User: The target is a SAM-dependent methyltransferase from Propionibacteriaceae, possibly just one domain of it, and the binder is a nanobody.

Target sequence: MELTKALDQVSEAATKLGFVQSSDRELGRLLRLLCCSRPRGRFLELGTGVGFGAAWMLAGMTPEARLVSVEQDGELQAVASHVFRGDQRVQWVLGDGSDWLRTAVEQTERFDVVFADTWPGKYQDRELAMELVKPGGWYVIDDLYPQPGWPEGHQYSVDLLIQELTCMPGWEIEFLPWSSGLMLCVKTKSPVDPKLEVPPILHGES

Starting design: EVQLVESGGGLVQAGGSLRLSCVASGITLSDHNMAWYRQPPGNERDWVATIIREYAMYADSVKGRFTVSRDNAKNTLYLQMNSLEPEDTATYYCWDLKDLIWGQGTLVTVSS

Predicted complex (target, then binder):
């Protein structure tokens, strides 16, 4: 399905459901670019919503790439699953994002890009979402600038989130001051001991 | 023993300007994300601005009037406040996000 048609369909459905969601084209283009950079990539979206993020990510994915998109609200996710019903690259997961994360970290699959667009994986259990990122992979969040409808004092939580990410060892972090305020985080490899010229081969790598 | 000391508060007439300073000790301020909050009389602390590296974010109520900046040589965070209004009357605090340490505050009173 063409991206513009998909975006129109999810936007129309969001309006009918009274679901207020940002249709941030700048973030969407970034997500598409990141997915495009990883042929056969594995991608995770925490917070399907009606499918705006998924539309952009799928548009950047090769036929061999796979997306997992997790949403707690079945009415919202039903929009995305209907719009993309013919796309076999995506798996829709209905459930609590934190519960899903706790199960997922015990599996072997890791992701080239994790987009966290809901409370689970962003403000709650963030360390689990970040653990699911491959070395050299991306953790992406948005809405770091004040948004309409935020509860009083929410910026304190945003400040703490920004601080934790910008000082986290093992990650390279960049704040993008455009759109809704984005944080791009790349998981780096552990520092190599200068005395170890040849890394050991890891057995039982899981 | 991280310490933050704010200064530069005072009485100013509406439309005026003030520059607040927050001098840090026990840290290299440029290595920390920093914020300004304010507490109006009888109210909760409100977010004013956050500085992340060279980027700043501002509350809607102060955007375009206030500017946060750093002076690394003086280990000092600044808040330049222009076009002050009576609603800006508050005690202003700087906050070291990394160490979760607040300064003691400096009072700004804006009279009409």
């Amino acid at each position: 399905m063409e991206l513009t048609k998909a975006l129109d369909q999810v936007s129309e459905a969001a309006t009918k459901l009274g679901f207020v969601q940002s249709s941030d084209r700048e973030l969407g283009r970034l997500l598409r670019l990141l997915c495009c950079s990883r042929p056969r990539g594995r991608f995770l979206e925490l917070g399907t919503g009606v499918g705006f993020g998924a539309a952009w990510m799928l548009a950047g994915m090769t036929p061999e790439a796979r997306l997992v998109s997790v949403e707690q609200d079945g009415e919202l996710q039903a929009v995305a699953s209907h719009v993309f019903r013919g796309d076999q690259r995506v798996q829709w997961v209905l459930g609590d994002g934190s519960d899903w994360l706790r199960t997922a970290v015990e599996q072997t699959e890791r992701f080239d890009v994790v987009f966290a667009d809901t409370w689970p994986g962003k403000y709650q259990d963030r360390e689990l979402a970040m653990e699911l990122v491959k070395p050299g992979g991306w953790y992406v969040i948005d809405d770091l600038y004040p948004q309409p409808g935020w509860p009083e004092g929410h910026q304190y939580s945003v400040d703490l989130l920004i601080q934790e990410l910008t000082c986290m060892p093992g990650w390279e972090i960049e704040f993008l001051p455009w759109s809704s305020g984005l944080m791009l985080c790349v998981k780096t490899k552990s520092p190599v001991d200068p005395k170890l010229e040849v890394p050991p081969i890891l057995h039982g790598e899981s | 023993e991280v310490q933050l000391v704010e200064s530069g508060g005072g009485l100013v007439q509406a439309g005026g300007s003030l520059r607040l300073s927050c001098v840090a000790s026990g840290i290299t301020l440029s290595d920390h994300n920093m914020a300004w909050y304010r507490q109006p009389p009888g109210n909760e602390r409100d977010w004013v601005a956050t500085i992340i590296r060279e980027y700043a974010m501002y509350a809607d109520s102060v955007k375009g009037r206030f500017t946060v900046s750093r002076d690394n040589a003086k280990n000092t965070l600044y808040l330049q406040m222009n076009s002050l209004e009576p609603e800006d009357t508050a005690t202003y605090y700087c906050w070291d996000l990394k160490d979760l340490i607040w300064g003691q505050g400096t009072l700004v009173t804006v009279s009409s």

How does this design sit?

Reply: All structures and outcomes here are computed, and none is measured. With each chain numbered sequentially, the nanobody lies across the target helix spanning Gln155 to Thr166 and a neighboring strand.

On the helix, binder Asn33 hydrogen-bonds to Gln163 and Thr166, binder Tyr37 and Thr50 hydrogen-bond to Asp159, and CDR3 adds packing through Trp95 and Leu97. On the strand, CDR2 gathers Ile52, Tyr55 and Met57 around the target's Phe175.

User: The first step is Y55T, in CDR2, where the tyrosine rests on target Phe175 and Pro177. What happens?

Reply: It ranks far higher and becomes the template, the design on which further mutations are made. Threonine touches the same two residues, so the contacts alone do not explain the gain. Possibly the tyrosine ring is awkward to accommodate here.

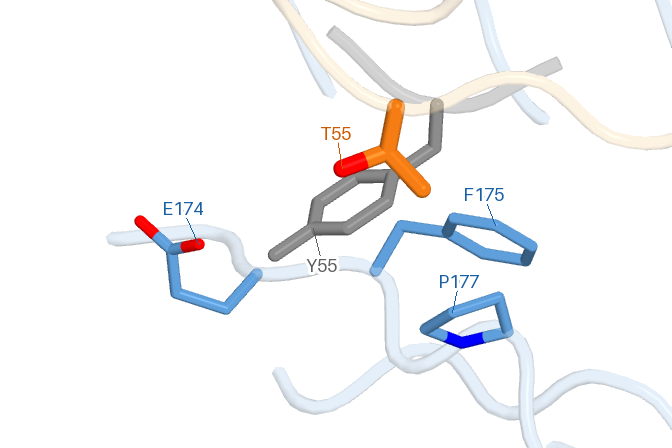
Y55T beside target Glu174, Phe175 and Pro177, with the old side chain gray, the new one orange and the target's residues blue. Throughout, dashed lines are the polar contacts of just the one model drawn; the description keeps to bonds found in a majority of the models.

User: What about I52F, also in CDR2? The isoleucine lies against target Ile162 and Phe175.

Reply: The predicted effect is positive, and the template now carries Y55T+I52F. Phenylalanine keeps both partners and reaches target Met183, suggesting that its ring fills this hydrophobic patch more completely. Binder Arg53 also gains a hydrogen bond to the target's Thr166 backbone, while binder Thr55 leaves Pro177.

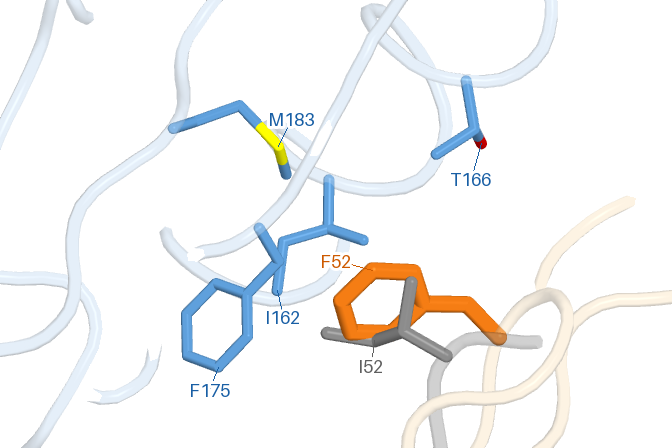
I52F with target Ile162, Thr166, Phe175 and Met183.

User: F52Y adds a hydroxyl to that ring, which touches target Ile162, Phe175 and Met183. How does it fare?

Reply: The calculation strongly disfavors it, so Phe52 stays. Tyrosine contacts target Thr166 and Phe175 but loses Ile162 and Met183. Binder Tyr37 and Arg53 each lose a hydrogen bond to the target backbone, although Arg53 gains a salt bridge to Glu174. The hydroxyl probably suits the nonpolar patch poorly and displaces the ring.

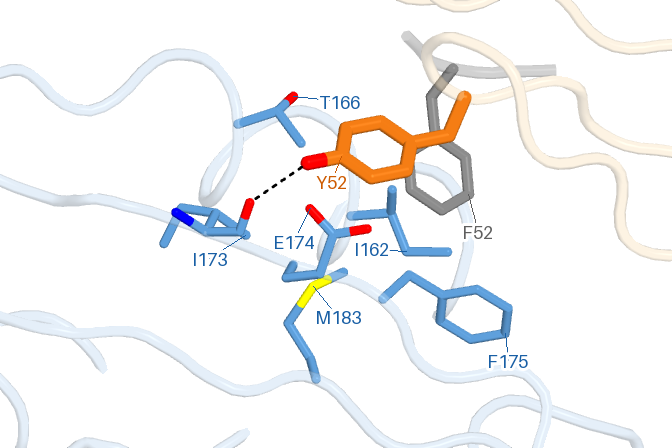
F52Y with target Ile162, Thr166, Ile173, Glu174, Phe175 and Met183.

User: In the template, CDR2's Met57 nestles among target Leu144, Tyr145, Ile162 and Phe175. What does M57F do?

Reply: It is predicted to be very damaging. The complex has no reliable modelled arrangement, so there are no new contacts to read. A rigid ring may be unable to fit where methionine can bend.

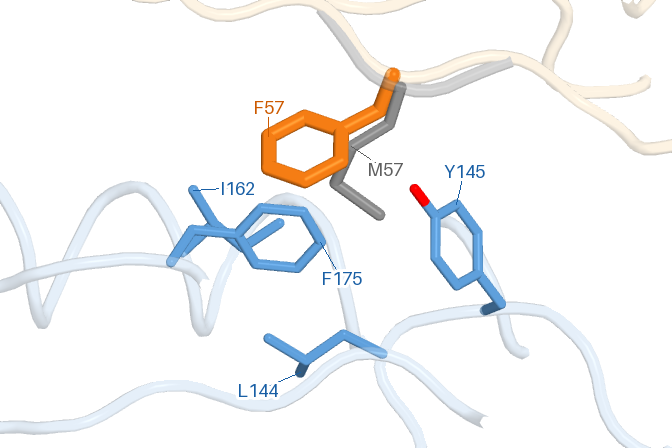
M57F overlaid on the template's pose, with target Leu144, Tyr145, Ile162 and Phe175.

User: And M57W, replacing the same methionine in that hydrophobic cluster?

Reply: This ranks far lower, and the binder's placement is again uncertain. Both results suggest a space suited to a slender, flexible chain, and Met57 remains.

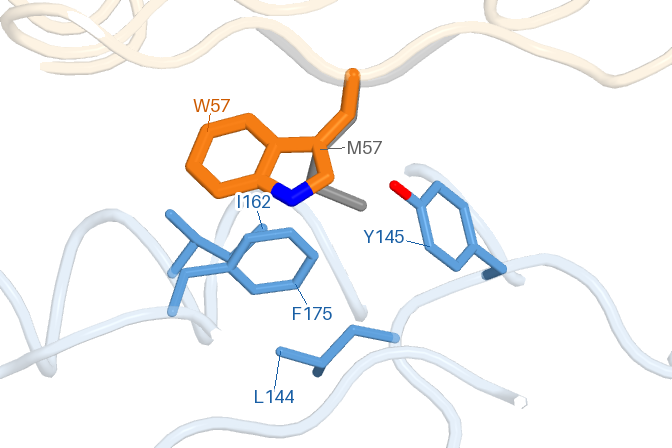
M57W overlaid on the template's pose, with target Leu144, Tyr145, Ile162 and Phe175.

User: Binder Thr55 now touches only target Phe175. What comes of T55A?

Reply: The predicted effect is negative, so threonine stays. Alanine still meets Phe175, but binder Tyr37 loses its hydrogen bond to the target's Gln155 backbone. Removing threonine's hydroxyl and methyl may subtly change how the binder settles.

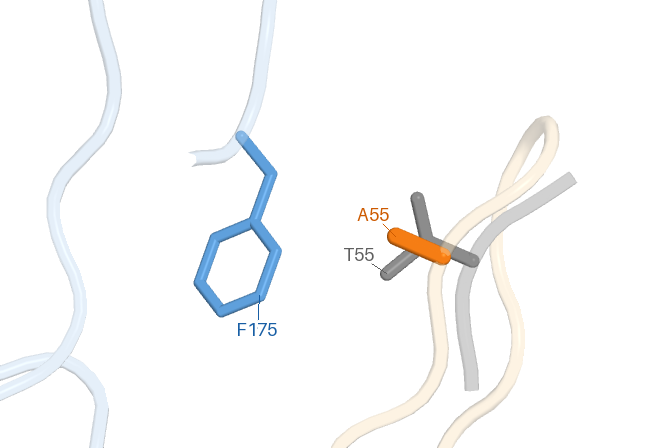
T55A next to target Phe175.

User: Over in CDR3, Leu100 only grazes target Leu160. How does L100F rank?

Reply: Far lower than the template. The ring does pack against Leu160, but binder Tyr37 loses contact with target Tyr156, and binder Met57 with target Ile162. Extra bulk at this edge seems to disturb packing elsewhere.

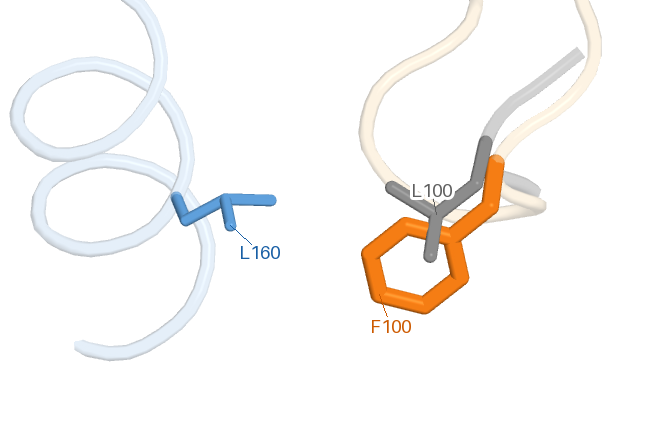
L100F next to target Leu160.

User: T55I swaps the hydroxyl of the threonine resting on target Phe175 for an ethyl group. What is the result?

Reply: It is heavily disfavored by the calculation, which finds no dependable pose. Isoleucine branches just as threonine does, so the likely trouble is its added nonpolar bulk or the missing polar group.

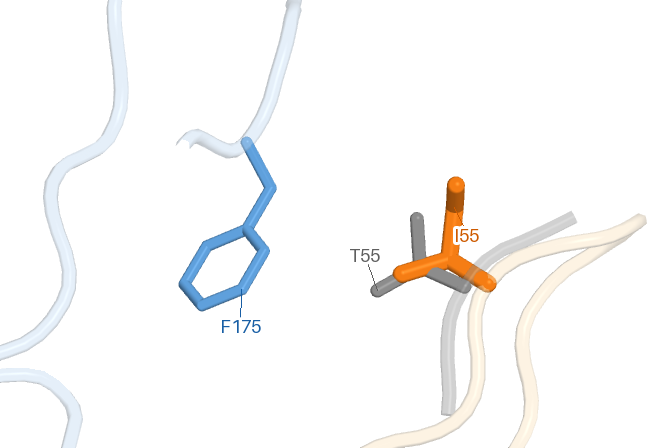
T55I overlaid on the template's pose, with target Phe175.

User: What if F52M replaces the ring that lies on target Ile162, Phe175 and Met183?

Reply: The predicted effect is strongly negative, and the model cannot place the binder with confidence. Methionine is hydrophobic too, but presumably lacks the broad, rigid face this patch favors.

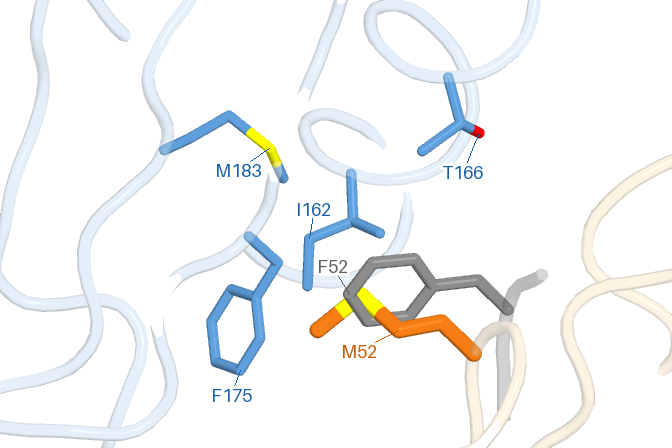
F52M with target Ile162, Thr166, Phe175 and Met183.

User: CDR3's Lys98 just brushes target Gln163 in the template. What about K98T?

Reply: It ranks much lower, with no trustworthy pose. So faint a contact does not explain that. Lysine might matter through its charge, or a branched threonine might alter the loop's shape.

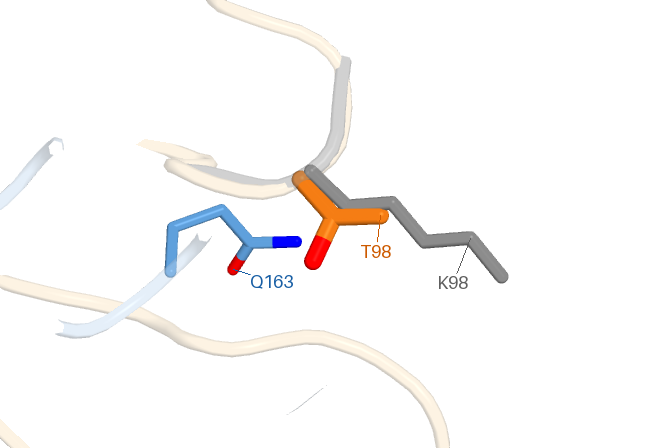
K98T overlaid on the template's pose, with target Gln163.

User: Its neighbor Leu97 leans on target Asp159 and Gln163. How does L97A do?

Reply: Trimming it is predicted to be highly damaging and leaves the docking unresolved. Leucine probably covers a part of the target helix that alanine cannot reach.

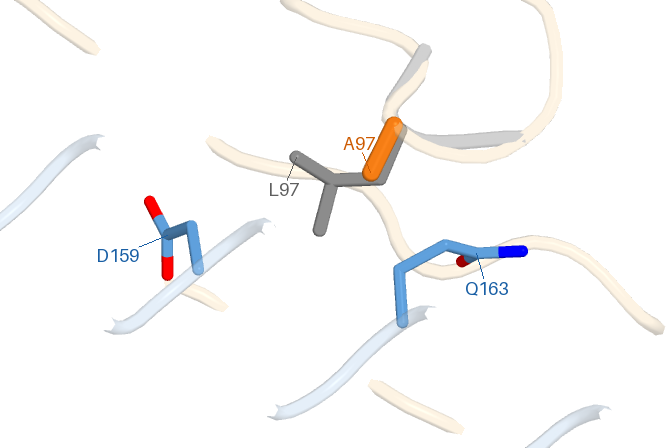
L97A overlaid on the template's pose, with target Asp159 and Gln163.

User: F52L puts an aliphatic branch where phenylalanine meets target Ile162, Phe175 and Met183. What is predicted?

Reply: A large drop in rank. Leucine touches target Ile162, Thr166 and Phe175 but misses Met183. Binder Thr50 stops packing on target Asp159, and binder Arg53 trades its hydrogen bond to the Thr166 backbone for a salt bridge to Glu174. Like isoleucine, leucine appears to fill the patch less well than phenylalanine.

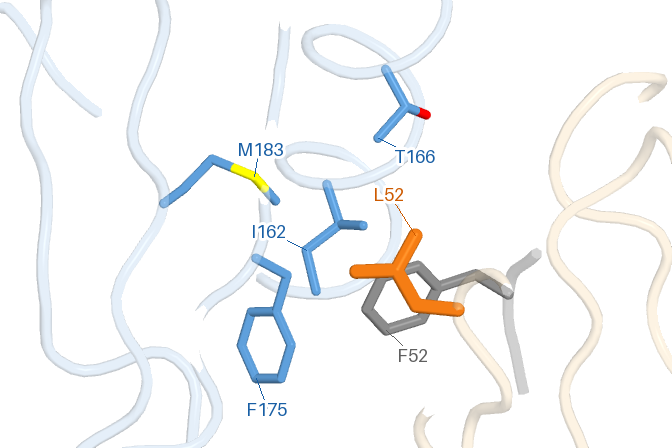
F52L with target Ile162, Thr166, Phe175 and Met183.

User: And T55L, at the threonine that contacts target Phe175?

Reply: The calculation disfavors it by a wide margin and gives no convincing pose. Together with isoleucine, this suggests that larger nonpolar chains suit the position poorly, despite its aromatic neighbor.

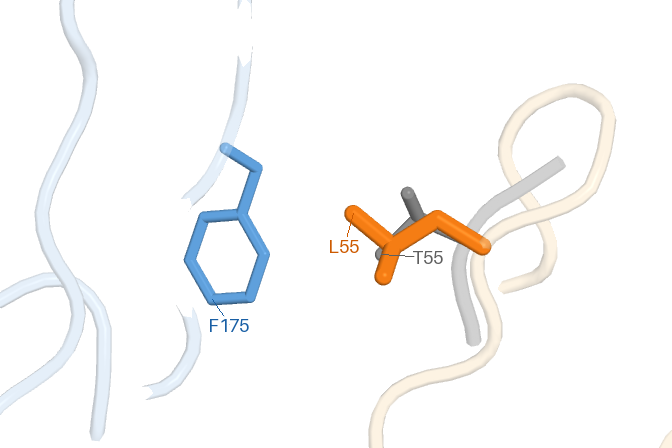
T55L overlaid on the template's pose, with target Phe175.

User: What does L100W do, given that the leucine hardly reaches target Leu160?

Reply: Its predicted effect is sharply negative, and the binder's position becomes uncertain. As with phenylalanine, a large ring may crowd this edge or distort CDR3.

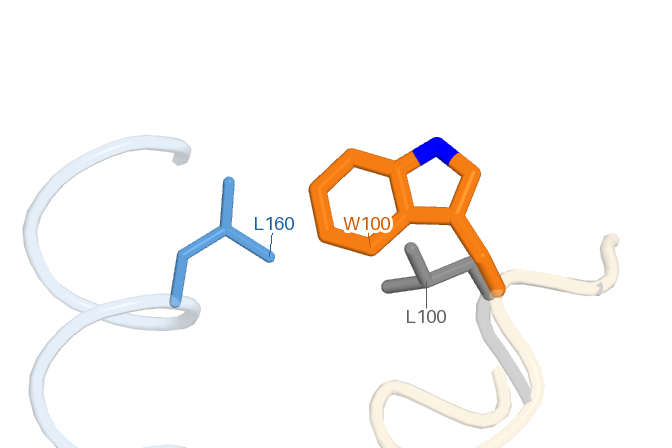
L100W overlaid on the template's pose, with target Leu160.

User: T55Q puts a longer polar chain where threonine touches target Phe175. How does it compare?

Reply: It is predicted to be tolerated, ranking about level, so the template keeps Thr55. Glutamine packs on Phe175 and hydrogen-bonds to its backbone, while binder Phe52 loses touch with target Met183. These changes may offset each other. Since a longer chain fits, polarity seems to matter here as well as size.

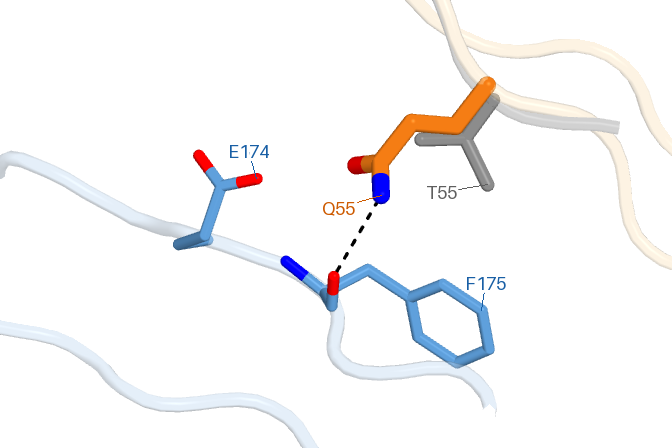
T55Q with target Glu174 and Phe175.

User: In CDR1, Asn33 hydrogen-bonds to target Gln163 and Thr166. What happens with N33L?

Reply: It ranks far lower, and no credible pose emerges. Leucine is similar in size but cannot make those hydrogen bonds, which plausibly help hold the binder on the helix.

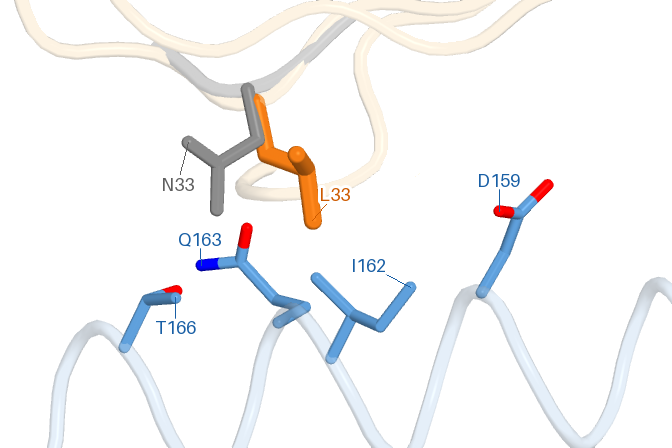
N33L overlaid on the template's pose, with target Asp159, Ile162, Gln163 and Thr166.

User: Which design comes out best overall?

Reply: The one carrying Y55T+I52F, which ranks far higher than the start and has a confidently predicted interface.

Final design: EVQLVESGGGLVQAGGSLRLSCVASGITLSDHNMAWYRQPPGNERDWVATIFRETAMYADSVKGRFTVSRDNAKNTLYLQMNSLEPEDTATYYCWDLKDLIWGQGTLVTVSS

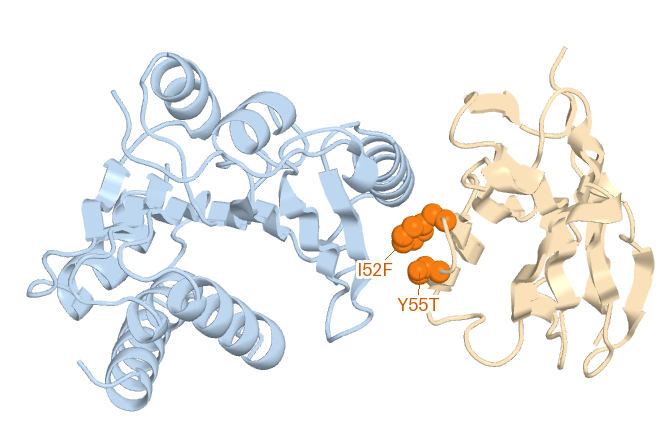
The whole final complex, with the target pale blue, the binder pale orange and the side chains that differ from the start as orange spheres.

User: What does this target want from a binder?

Reply: The predictions favor a close fit to the hydrophobic surface around target Ile162 and Phe175. That means phenylalanine at binder position 52, ahead of tyrosine or the aliphatic chains tried, and flexible methionine at 57, where aromatic rings fare badly. At 55 they favor polar threonine or glutamine over alanine, and disfavor tyrosine, isoleucine and leucine.

Along the target helix, they favor hydrogen bonds from binder Asn33 to Gln163 and Thr166, and packing from binder Leu97. Binder Tyr37 and Thr50 hydrogen-bond to target Asp159, and binder Trp47, Arg53 and Trp95 add further contacts, though none of these is tested by mutation. In CDR3, the predictions favor keeping Lys98 and Leu100 despite their faint contacts, and avoiding large rings at 100.